The target, an RlpA-like double-psi beta-barrel domain-containing protein from Steinernema hermaphroditum: MLRFFLLFSFLLSSTYGGEVTFGKPIKGHFTWFSEIGRGACGSKINANEEKFVAAPGYYWKSGNFSHDPICHHVCVEIRYKGHTLSVPVKDQCATCHKNHFDLSIPAFKSLEPVLDFVDAKNAVFIFKRCYLKDD

The starting design, an 83-residue minibinder: MKLFKEVEGGKLIGRERISVWVDGKFYQIPIRIYRKNDKIINVVLVADENYKRPEELARLILELLERNASQEEIAERVREFLQ

Structure prediction before any mutation:
Amino acid sequence: MLRFFLLFSFLLSSTYGGEVTFGKPIKGHFTWFSEIGRGACGSKINANEEKFVAAPGYYWKSGNFSHDPICHHVCVEIRYKGHTLSVPVKDQCATCHKNHFDLSIPAFKSLEPVLDFVDAKNAVFIFKRCYLKDD
Amino acid sequence: MKLFKEVEGGKLIGRERISVWVDGKFYQIPIRIYRKNDKIINVVLVADENYKRPEELARLILELLERNASQEEIAERVREFLQ
């Protein structure tokens, strides 16, 4: 009886936070950054030369780092001032709130050419798979 | 924790993150770089809750940036420091 109760409890448990929802628009803002080293998804990245996004840490499960599903074929479509850009998730922004995305410099400049803005507001972010047809 | 105070007259121009892996764990060290007359005058660690010897770490990063060390050298030196 106790064994069945424990199994039933595991099946009924719910998880909150850190989950990526594909296709759902997120209203927010984006900044730019420069990275030194190897990103949260485990690859060496160059934020000065490559287009990618560091997504808020909110979307990672604690301790998963490069094994987290967000590091596997996940892209973010960014809509801003009539422009659209889709970039892969390759890093985490640990200091970003859930509606704040941090872009590599070339990705930022594709949407907002003036780096002096630092913080581009009124953007929409949509998580998508990075398939050949969709990326 | 603040390891360096802002130096009067400096302009914030750098939004850098140093990202290293030590023993399978990921560490991210956000920094802010202040420049005046094309020289780095201060580097501030952001959200440095668990850095080992944070004052020594900040000095190391500042020295490496001042002598234009490569990104590879900076990452290697910080990784070694954190081990």
């Amino acid at each position: 009886m106790l064994r069945f109760f424990l199994l039933f409890s595991f099946l009924l448990s719910s998880t909150y936070g850190g989950e990526v929802t594909f296709g759902k628009p997120i209203k927010g803002h984006f900044t730019w950054f420069s990275e030194i080293g190897r990103g949260a998804c485990g690859s060496k990245i160059n934020a000065n030369e490559e287009k990618f996004v560091a997504a808020p840490g909110y979307y990672w499960k604690s301790g998963n780092f490069s094994h987290d599903p967000i590091c596997h074929h996940v892209c973010v479509e960014i809509r801003y001032k009539g422009h659209t850009l889709s970039v892969p998730v390759k890093d985490q922004c640990a200091t970003c709130h859930k509606n704040h995305f941090d872009l590599s410099i070339p990705a930022f400049k594709s949407l907002e050419p003036v780096l002096d803005f630092v913080d581009a507001k009124n953007a929409v972010f949509i998580f998508k798979r990075c398939y050949l047809k969709d990326d | 924790m603040k390891l360096f105070k802002e130096v009067e007259g400096g302009k914030l121009i750098g939004r850098e993150r140093i990202s290293v892996w030590v023993d399978g764990k990921f560490y991210q060290i956000p920094i802010r770089i202040y420049r005046k007359n094309d020289k780095i005058i201060n580097v501030v660690l952001v959200a440095d809750e668990n850095y080992k010897r944070p004052e020594e770490l900040a000095r190391l990063i500042l020295e490496l940036l001042e002598r234009n060390a490569s990104q590879e050298e900076i990452a290697e030196r910080v990784r070694e420091f954190l081990q």

The binder's first strand lay along target residues Ser34 to Arg38, pairing backbone to backbone. The surrounding target surface offered an acidic cluster (Glu35, Asp91, Asp102), a largely nonpolar patch (Gly39, Ala40, Phe65) and accessible backbone at Gln92 and Ala94. All structures and binding effects here were predicted by computation, and none was measured. Each candidate was made from, and compared with, the best design so far, called the reference.

## Candidate 1: E72W

E72W, in the binder's second helix, left predicted affinity about the same. Glu72 had formed a salt bridge with target Lys44, whereas tryptophan found no steady partner, and binder Arg15 lost hydrogen bonds too. The salt bridge appeared dispensable, but the replacement was not kept.

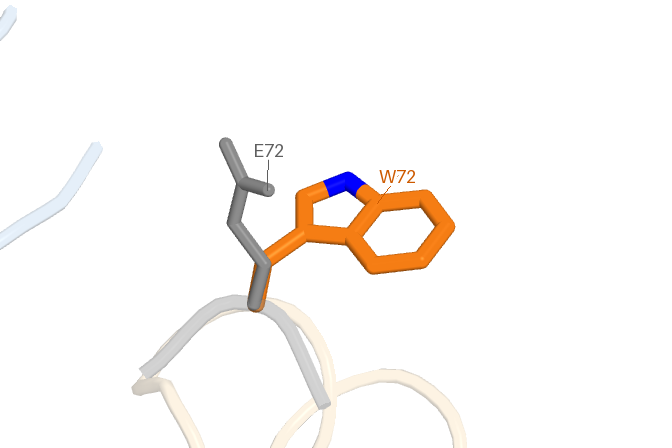
E72W, with the old binder laid onto the new pose, the old side chain gray and the new orange; target residues, blue in close-ups, are too distant to appear. The close-ups each come from a single predicted structure, whose polar contacts are dashed; the text goes by what most predictions agree on, which may be fewer bonds.

## Candidate 2: E16Y/I18W

With E16Y/I18W in the first strand, the design was about as likely to bind, by the model. Tyr16 rested against target Ser34 as glutamate had, while Trp18 gave up isoleucine's contact with target Ile36. Strand pairing with Ile36 was lost, perhaps offset by new hydrogen bonds from binder Gln71 to target Ser34 and Asn48. The reference stayed.

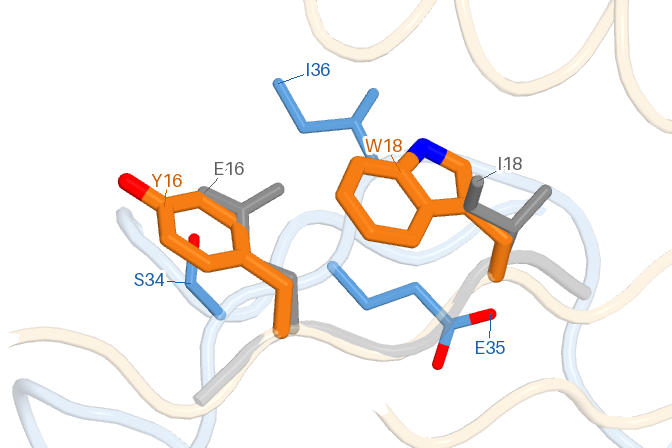
E16Y/I18W beside target Ser34, Glu35 and Ile36.

## Candidate 3: R17N

The first-strand replacement R17N lowered predicted affinity. Arg17 had formed salt bridges with the target's acidic cluster and lain against target Phe33 and Cys93. With asparagine, the binder could not be placed reliably, probably because a short, neutral side chain supplies neither the reach nor the charge.

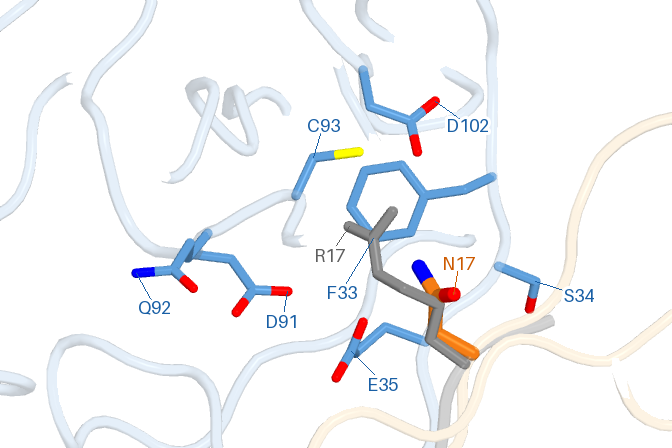
R17N among target Phe33, Glu35, Asp91, Cys93 and Asp102.

## Candidate 4: P30Y/Q71N

P30Y/Q71N made binding less likely, by the model. Pro30, in the second strand, had only grazed target Thr95, and Gln71, in the second helix, had leaned on target Ile36. The new binding position was uncertain, and either the bulkier ring or the shorter amide could have been responsible.

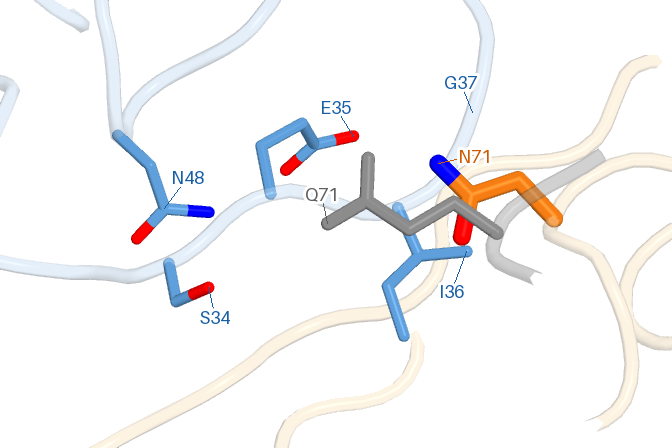
Q71N near target Ser34, Ile36 and Asn48.

## Candidate 5: W21Y/K25Q

Predicted affinity was lower for W21Y/K25Q. First-strand Trp21 had covered target Arg38, Ala40, Phe65 and Ser66 and hydrogen-bonded to the backbone of Arg38 and Gly39. Second-strand Lys25 had merely brushed Phe65. Losing the broad indole was a plausible cause, but no dependable complex emerged and the replacements were not separated.

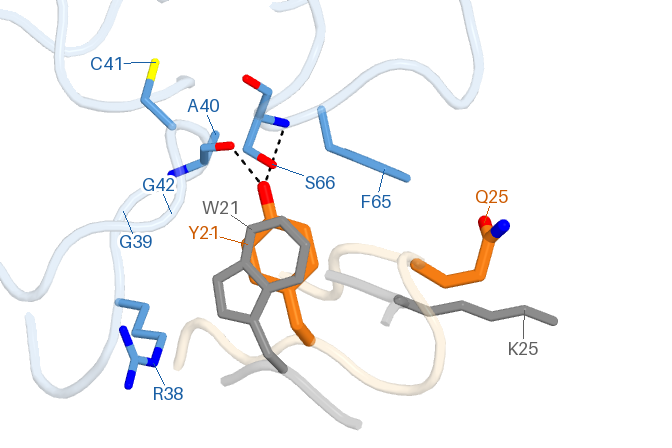
W21Y/K25Q with target Arg38, Gly39, Ala40, Phe65 and Ser66.

## Candidate 6: R15E/E72R

The double charge reversal R15E/E72R gave much lower predicted affinity. First-strand Arg15 had hydrogen-bonded to target Thr31 and the Trp32 backbone and touched Val118, while binder Glu72 had paired with target Lys44. The new pose was unreliable. Repulsion was conceivable at both positions, with Glu15 near target Asp102 and Arg72 near Lys44.

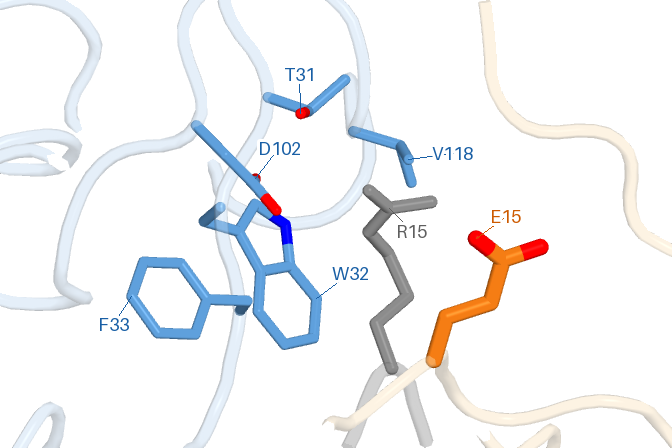
R15E, laid onto the earlier design's pose, with target Thr31, Trp32, Asp102 and Val118.

## Candidate 7: Q28R

Q28R, in the second strand, left the design far less likely to bind, by the model. Gln28 had hydrogen-bonded to the target backbone at Gln92 and Ala94, and arginine yielded no convincing arrangement. A compact amide, able to both donate and accept hydrogen bonds, presumably fitted better than a long, charged group.

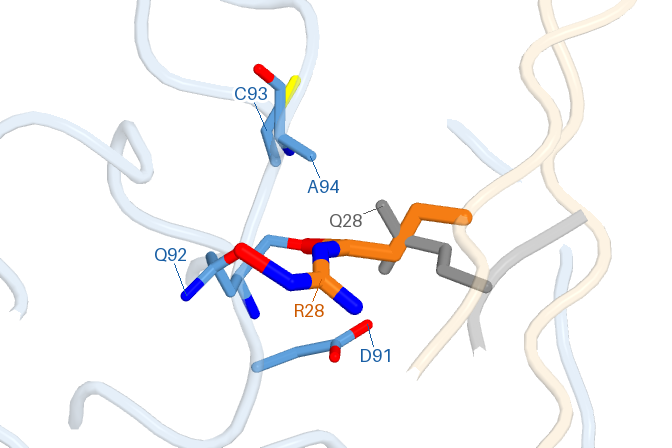
Q28R beside target Asp91, Gln92, Cys93 and Ala94.

## Candidate 8: R15K/F26L

R15K/F26L reduced predicted affinity, and the binder's placement became uncertain. Lysine kept Arg15's charge without its branched hydrogen-bonding group. Leucine lacked the flat ring that second-strand Phe26 had laid against target Gly39, Ala40 and Phe65. Either loss might have mattered.

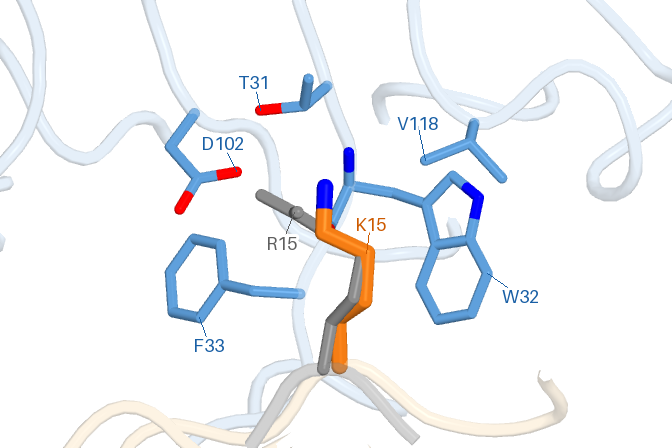
R15K near target Thr31, Trp32, Phe33, Asp102 and Val118.

## Candidate 9: I18M

Predicted affinity was essentially unchanged by I18M. Like tryptophan earlier, methionine lost the contact with target Ile36 and only skimmed Glu35, suggesting that this packing was not critical. Elsewhere, binder Arg15 lost hydrogen bonds while Ser19, Gln28 and Gln71 gained contacts. The starting design remained the reference.

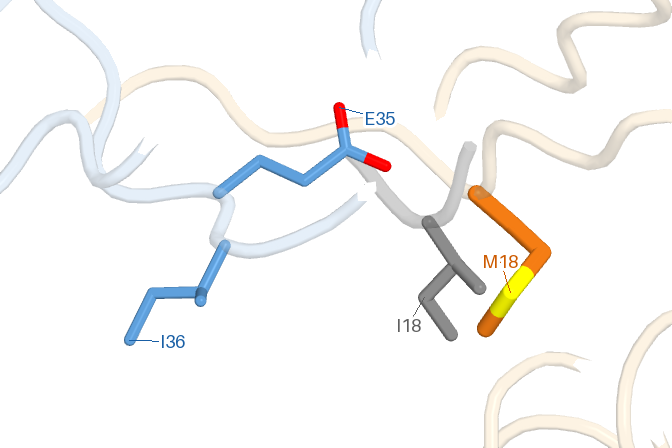
I18M next to target Glu35 and Ile36.

## Candidate 10: K2E/A75R

K2E/A75R raised predicted affinity and became the reference. Binder position 2, in a loop, had no steady target contact before or after. In the second helix, Ala75 had scarcely reached target Ile36 and Gly37, whereas the longer arginine hydrogen-bonded to the Ile36 backbone. The pose shifted, adding packing against target Ala94 and Thr95 but costing binder Arg15 hydrogen bonds. Arg75's new bond may have helped, though neither replacement was tried alone.

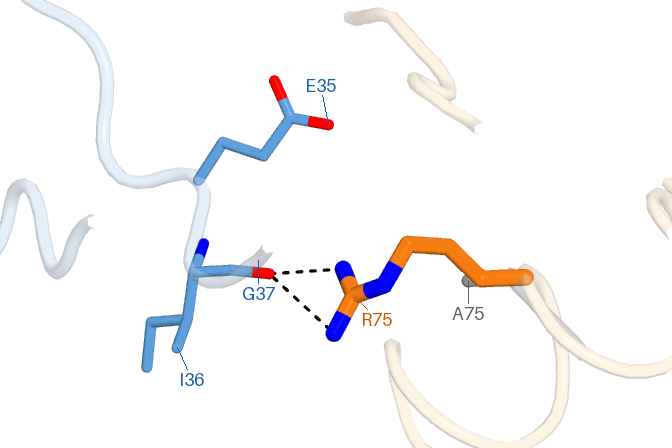
A75R with target Glu35, Ile36 and Gly37, the old binder laid onto the new pose.

## Candidate 11: K25L

By the model, K25L was less likely to bind than the new reference. Lys25 now sat against target Phe65, and leucine did the same. The contacts did not explain why the more hydrophobic residue fared worse.

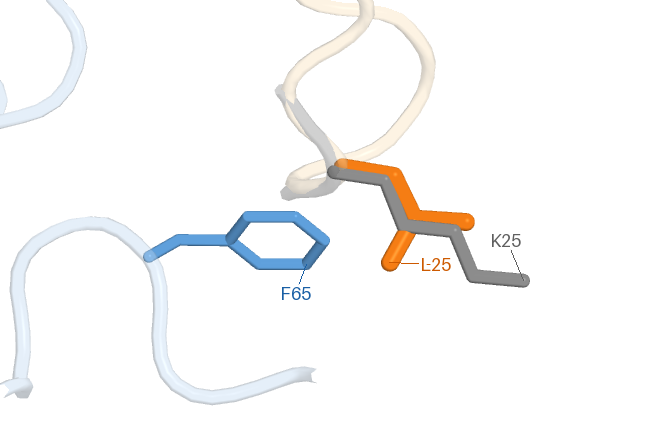
K25L beside target Phe65.

## Candidate 12: F26W/Q28K

Predicted affinity fell sharply with F26W/Q28K. Phe26 had covered the target's nonpolar patch and Gln28 had bonded to its backbone, but the candidate gave no trustworthy pose. Lysine may have misfitted as arginine seemed to, although the larger ring at position 26 could also have contributed.

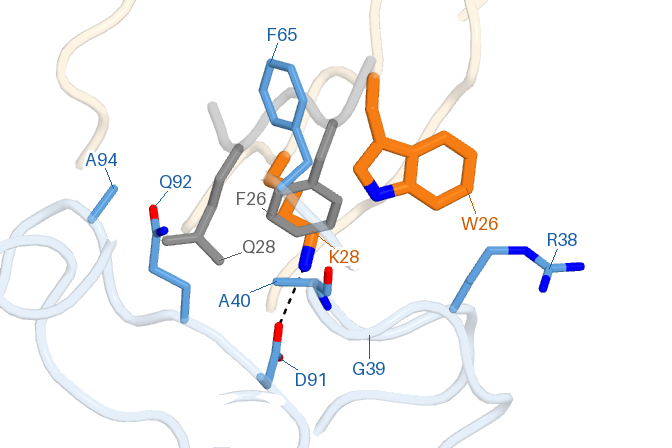
F26W/Q28K with target Gly39, Ala40, Phe65, Gln92 and Ala94.

## Candidate 13: E49N

E49N made no appreciable difference to predicted affinity and was not carried forward. Neither side chain at this binder loop position engaged the target steadily, so its charge seemed to matter little.

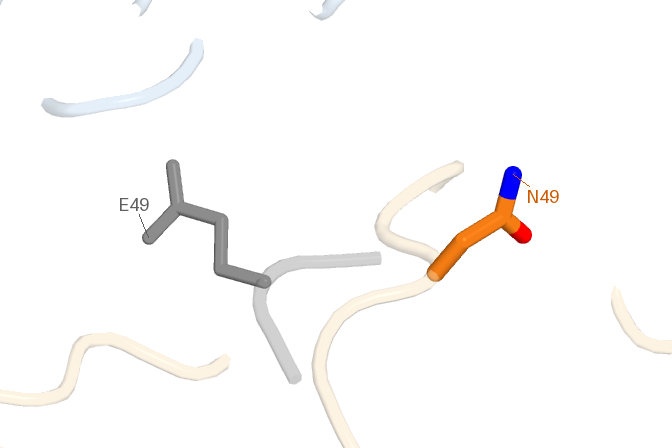
E49N, with the old binder laid onto the new pose and no target residue close enough to draw.

## Candidate 14: L45Y

L45Y, in the third strand, made the design more likely to bind, by the model, and was kept. Neither leucine nor tyrosine held a steady target contact, so the effect was probably indirect. As the pose shifted, binder Met1 met target Thr95, binder Lys11 formed a salt bridge with target Asp116, and binder Arg15 recovered its hydrogen bond to target Thr31. In exchange, binder Trp21 lost its bond to the target's Arg38 backbone, and binder Gln28 and Pro30 lost packing.

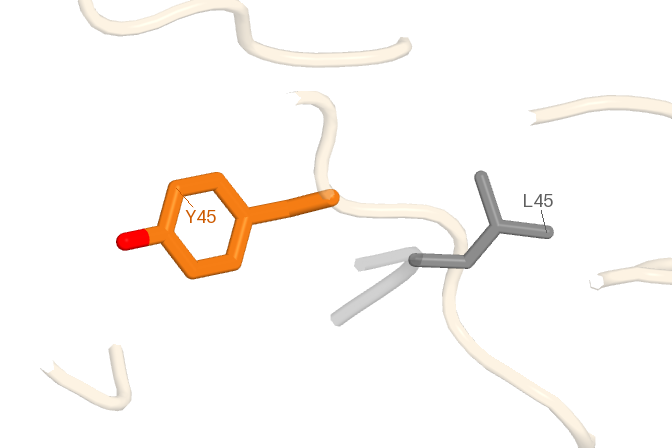
L45Y, with no target residue near enough to show.

## Candidate 15: E16Q

Predicted affinity was higher with E16Q, which joined the reference. Both side chains made only glancing contact with target Ser34, leaving the gain unexplained by contacts. Removing a negative charge near an acidic target surface was one possible reason, although tyrosine here had brought no gain when combined with I18W.

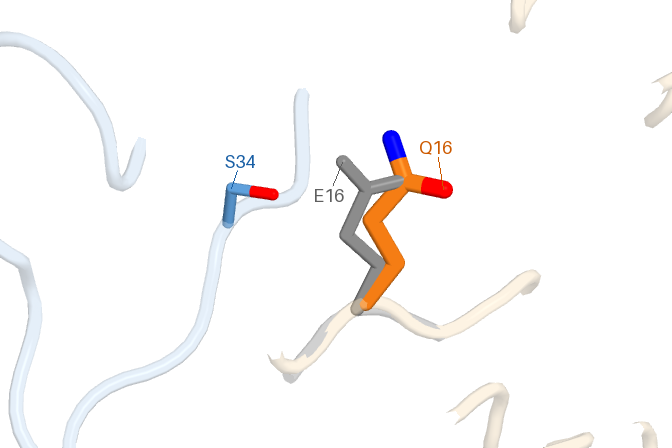
E16Q near target Ser34, the old binder laid onto the new pose.

## Candidate 16: Q28Y

Q28Y gave far lower predicted affinity. The pose moved, and tyrosine lay against target Cys93, Ala94 and Thr95 without glutamine's hydrogen bonds to the backbone. Together with Q28R, this suggested that larger side chains could not substitute for the amide's fit, even with added packing.

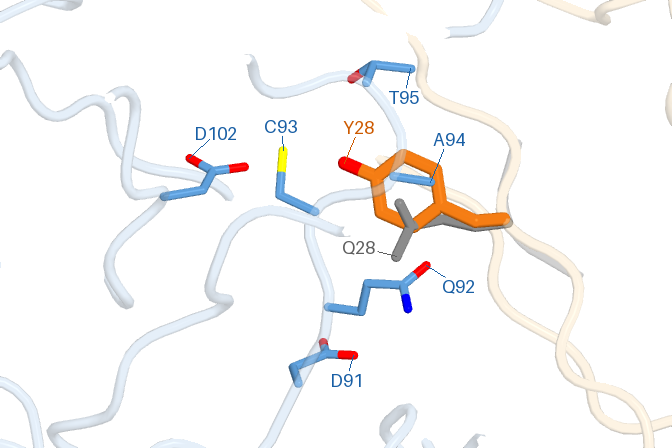
Q28Y among target Gln92, Cys93, Ala94 and Thr95.

## Candidate 17: W21E

With W21E, binding was much less likely, by the model. Glutamate hardly reached target Phe65, giving up tryptophan's broad packing and its hydrogen bond to the target's Gly39 backbone. Binder Lys25 and Phe26 also lost contacts there. Consistent with the earlier tyrosine-containing pair, this patch seemed to favor the large indole.

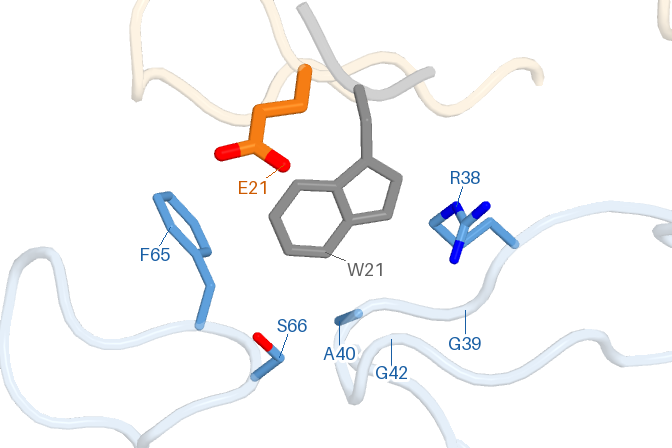
W21E with target Arg38, Gly39, Ala40, Phe65 and Ser66.

## The resulting design

The best design carried K2E/E16Q/L45Y/A75R, with a confidently modelled interface and far higher predicted affinity than the start.

Its sequence: MELFKEVEGGKLIGRQRISVWVDGKFYQIPIRIYRKNDKIINVVYVADENYKRPEELARLILELLERNASQEEIRERVREFLQ

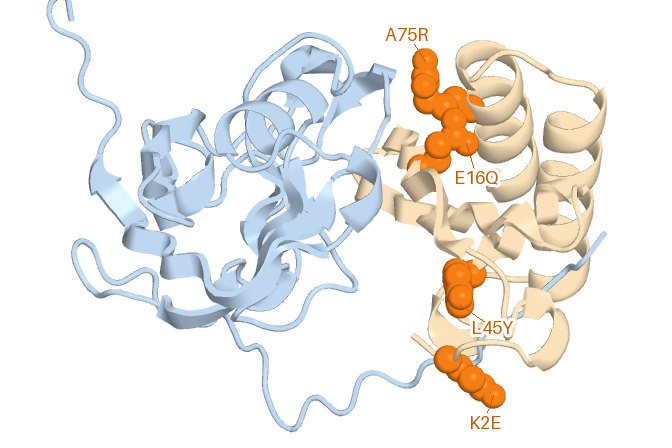
The whole final complex, with the target pale blue, the binder pale orange and side chains that differ from the start as orange spheres.

The predictions favored keeping the binder's central contacts: a long, positive Arg17 for the acidic cluster, a broad aromatic Trp21 beside target Phe65, and the Gln28 amide for the target backbone at Gln92 and Ala94. Binder Arg15, which finally also paired with target Asp102, and aromatic Phe26 looked worth retaining, though they were only changed in pairs. Lysine was preferred to leucine at position 25.

Predicted gains came from around that core: neutral Gln16, Tyr45 away from the interface, and Glu2 together with an Arg75 that reached the target backbone. The changes to avoid, by the model, were a short, neutral residue at binder position 17, an acidic one at 21, and a longer or bulkier one at 28.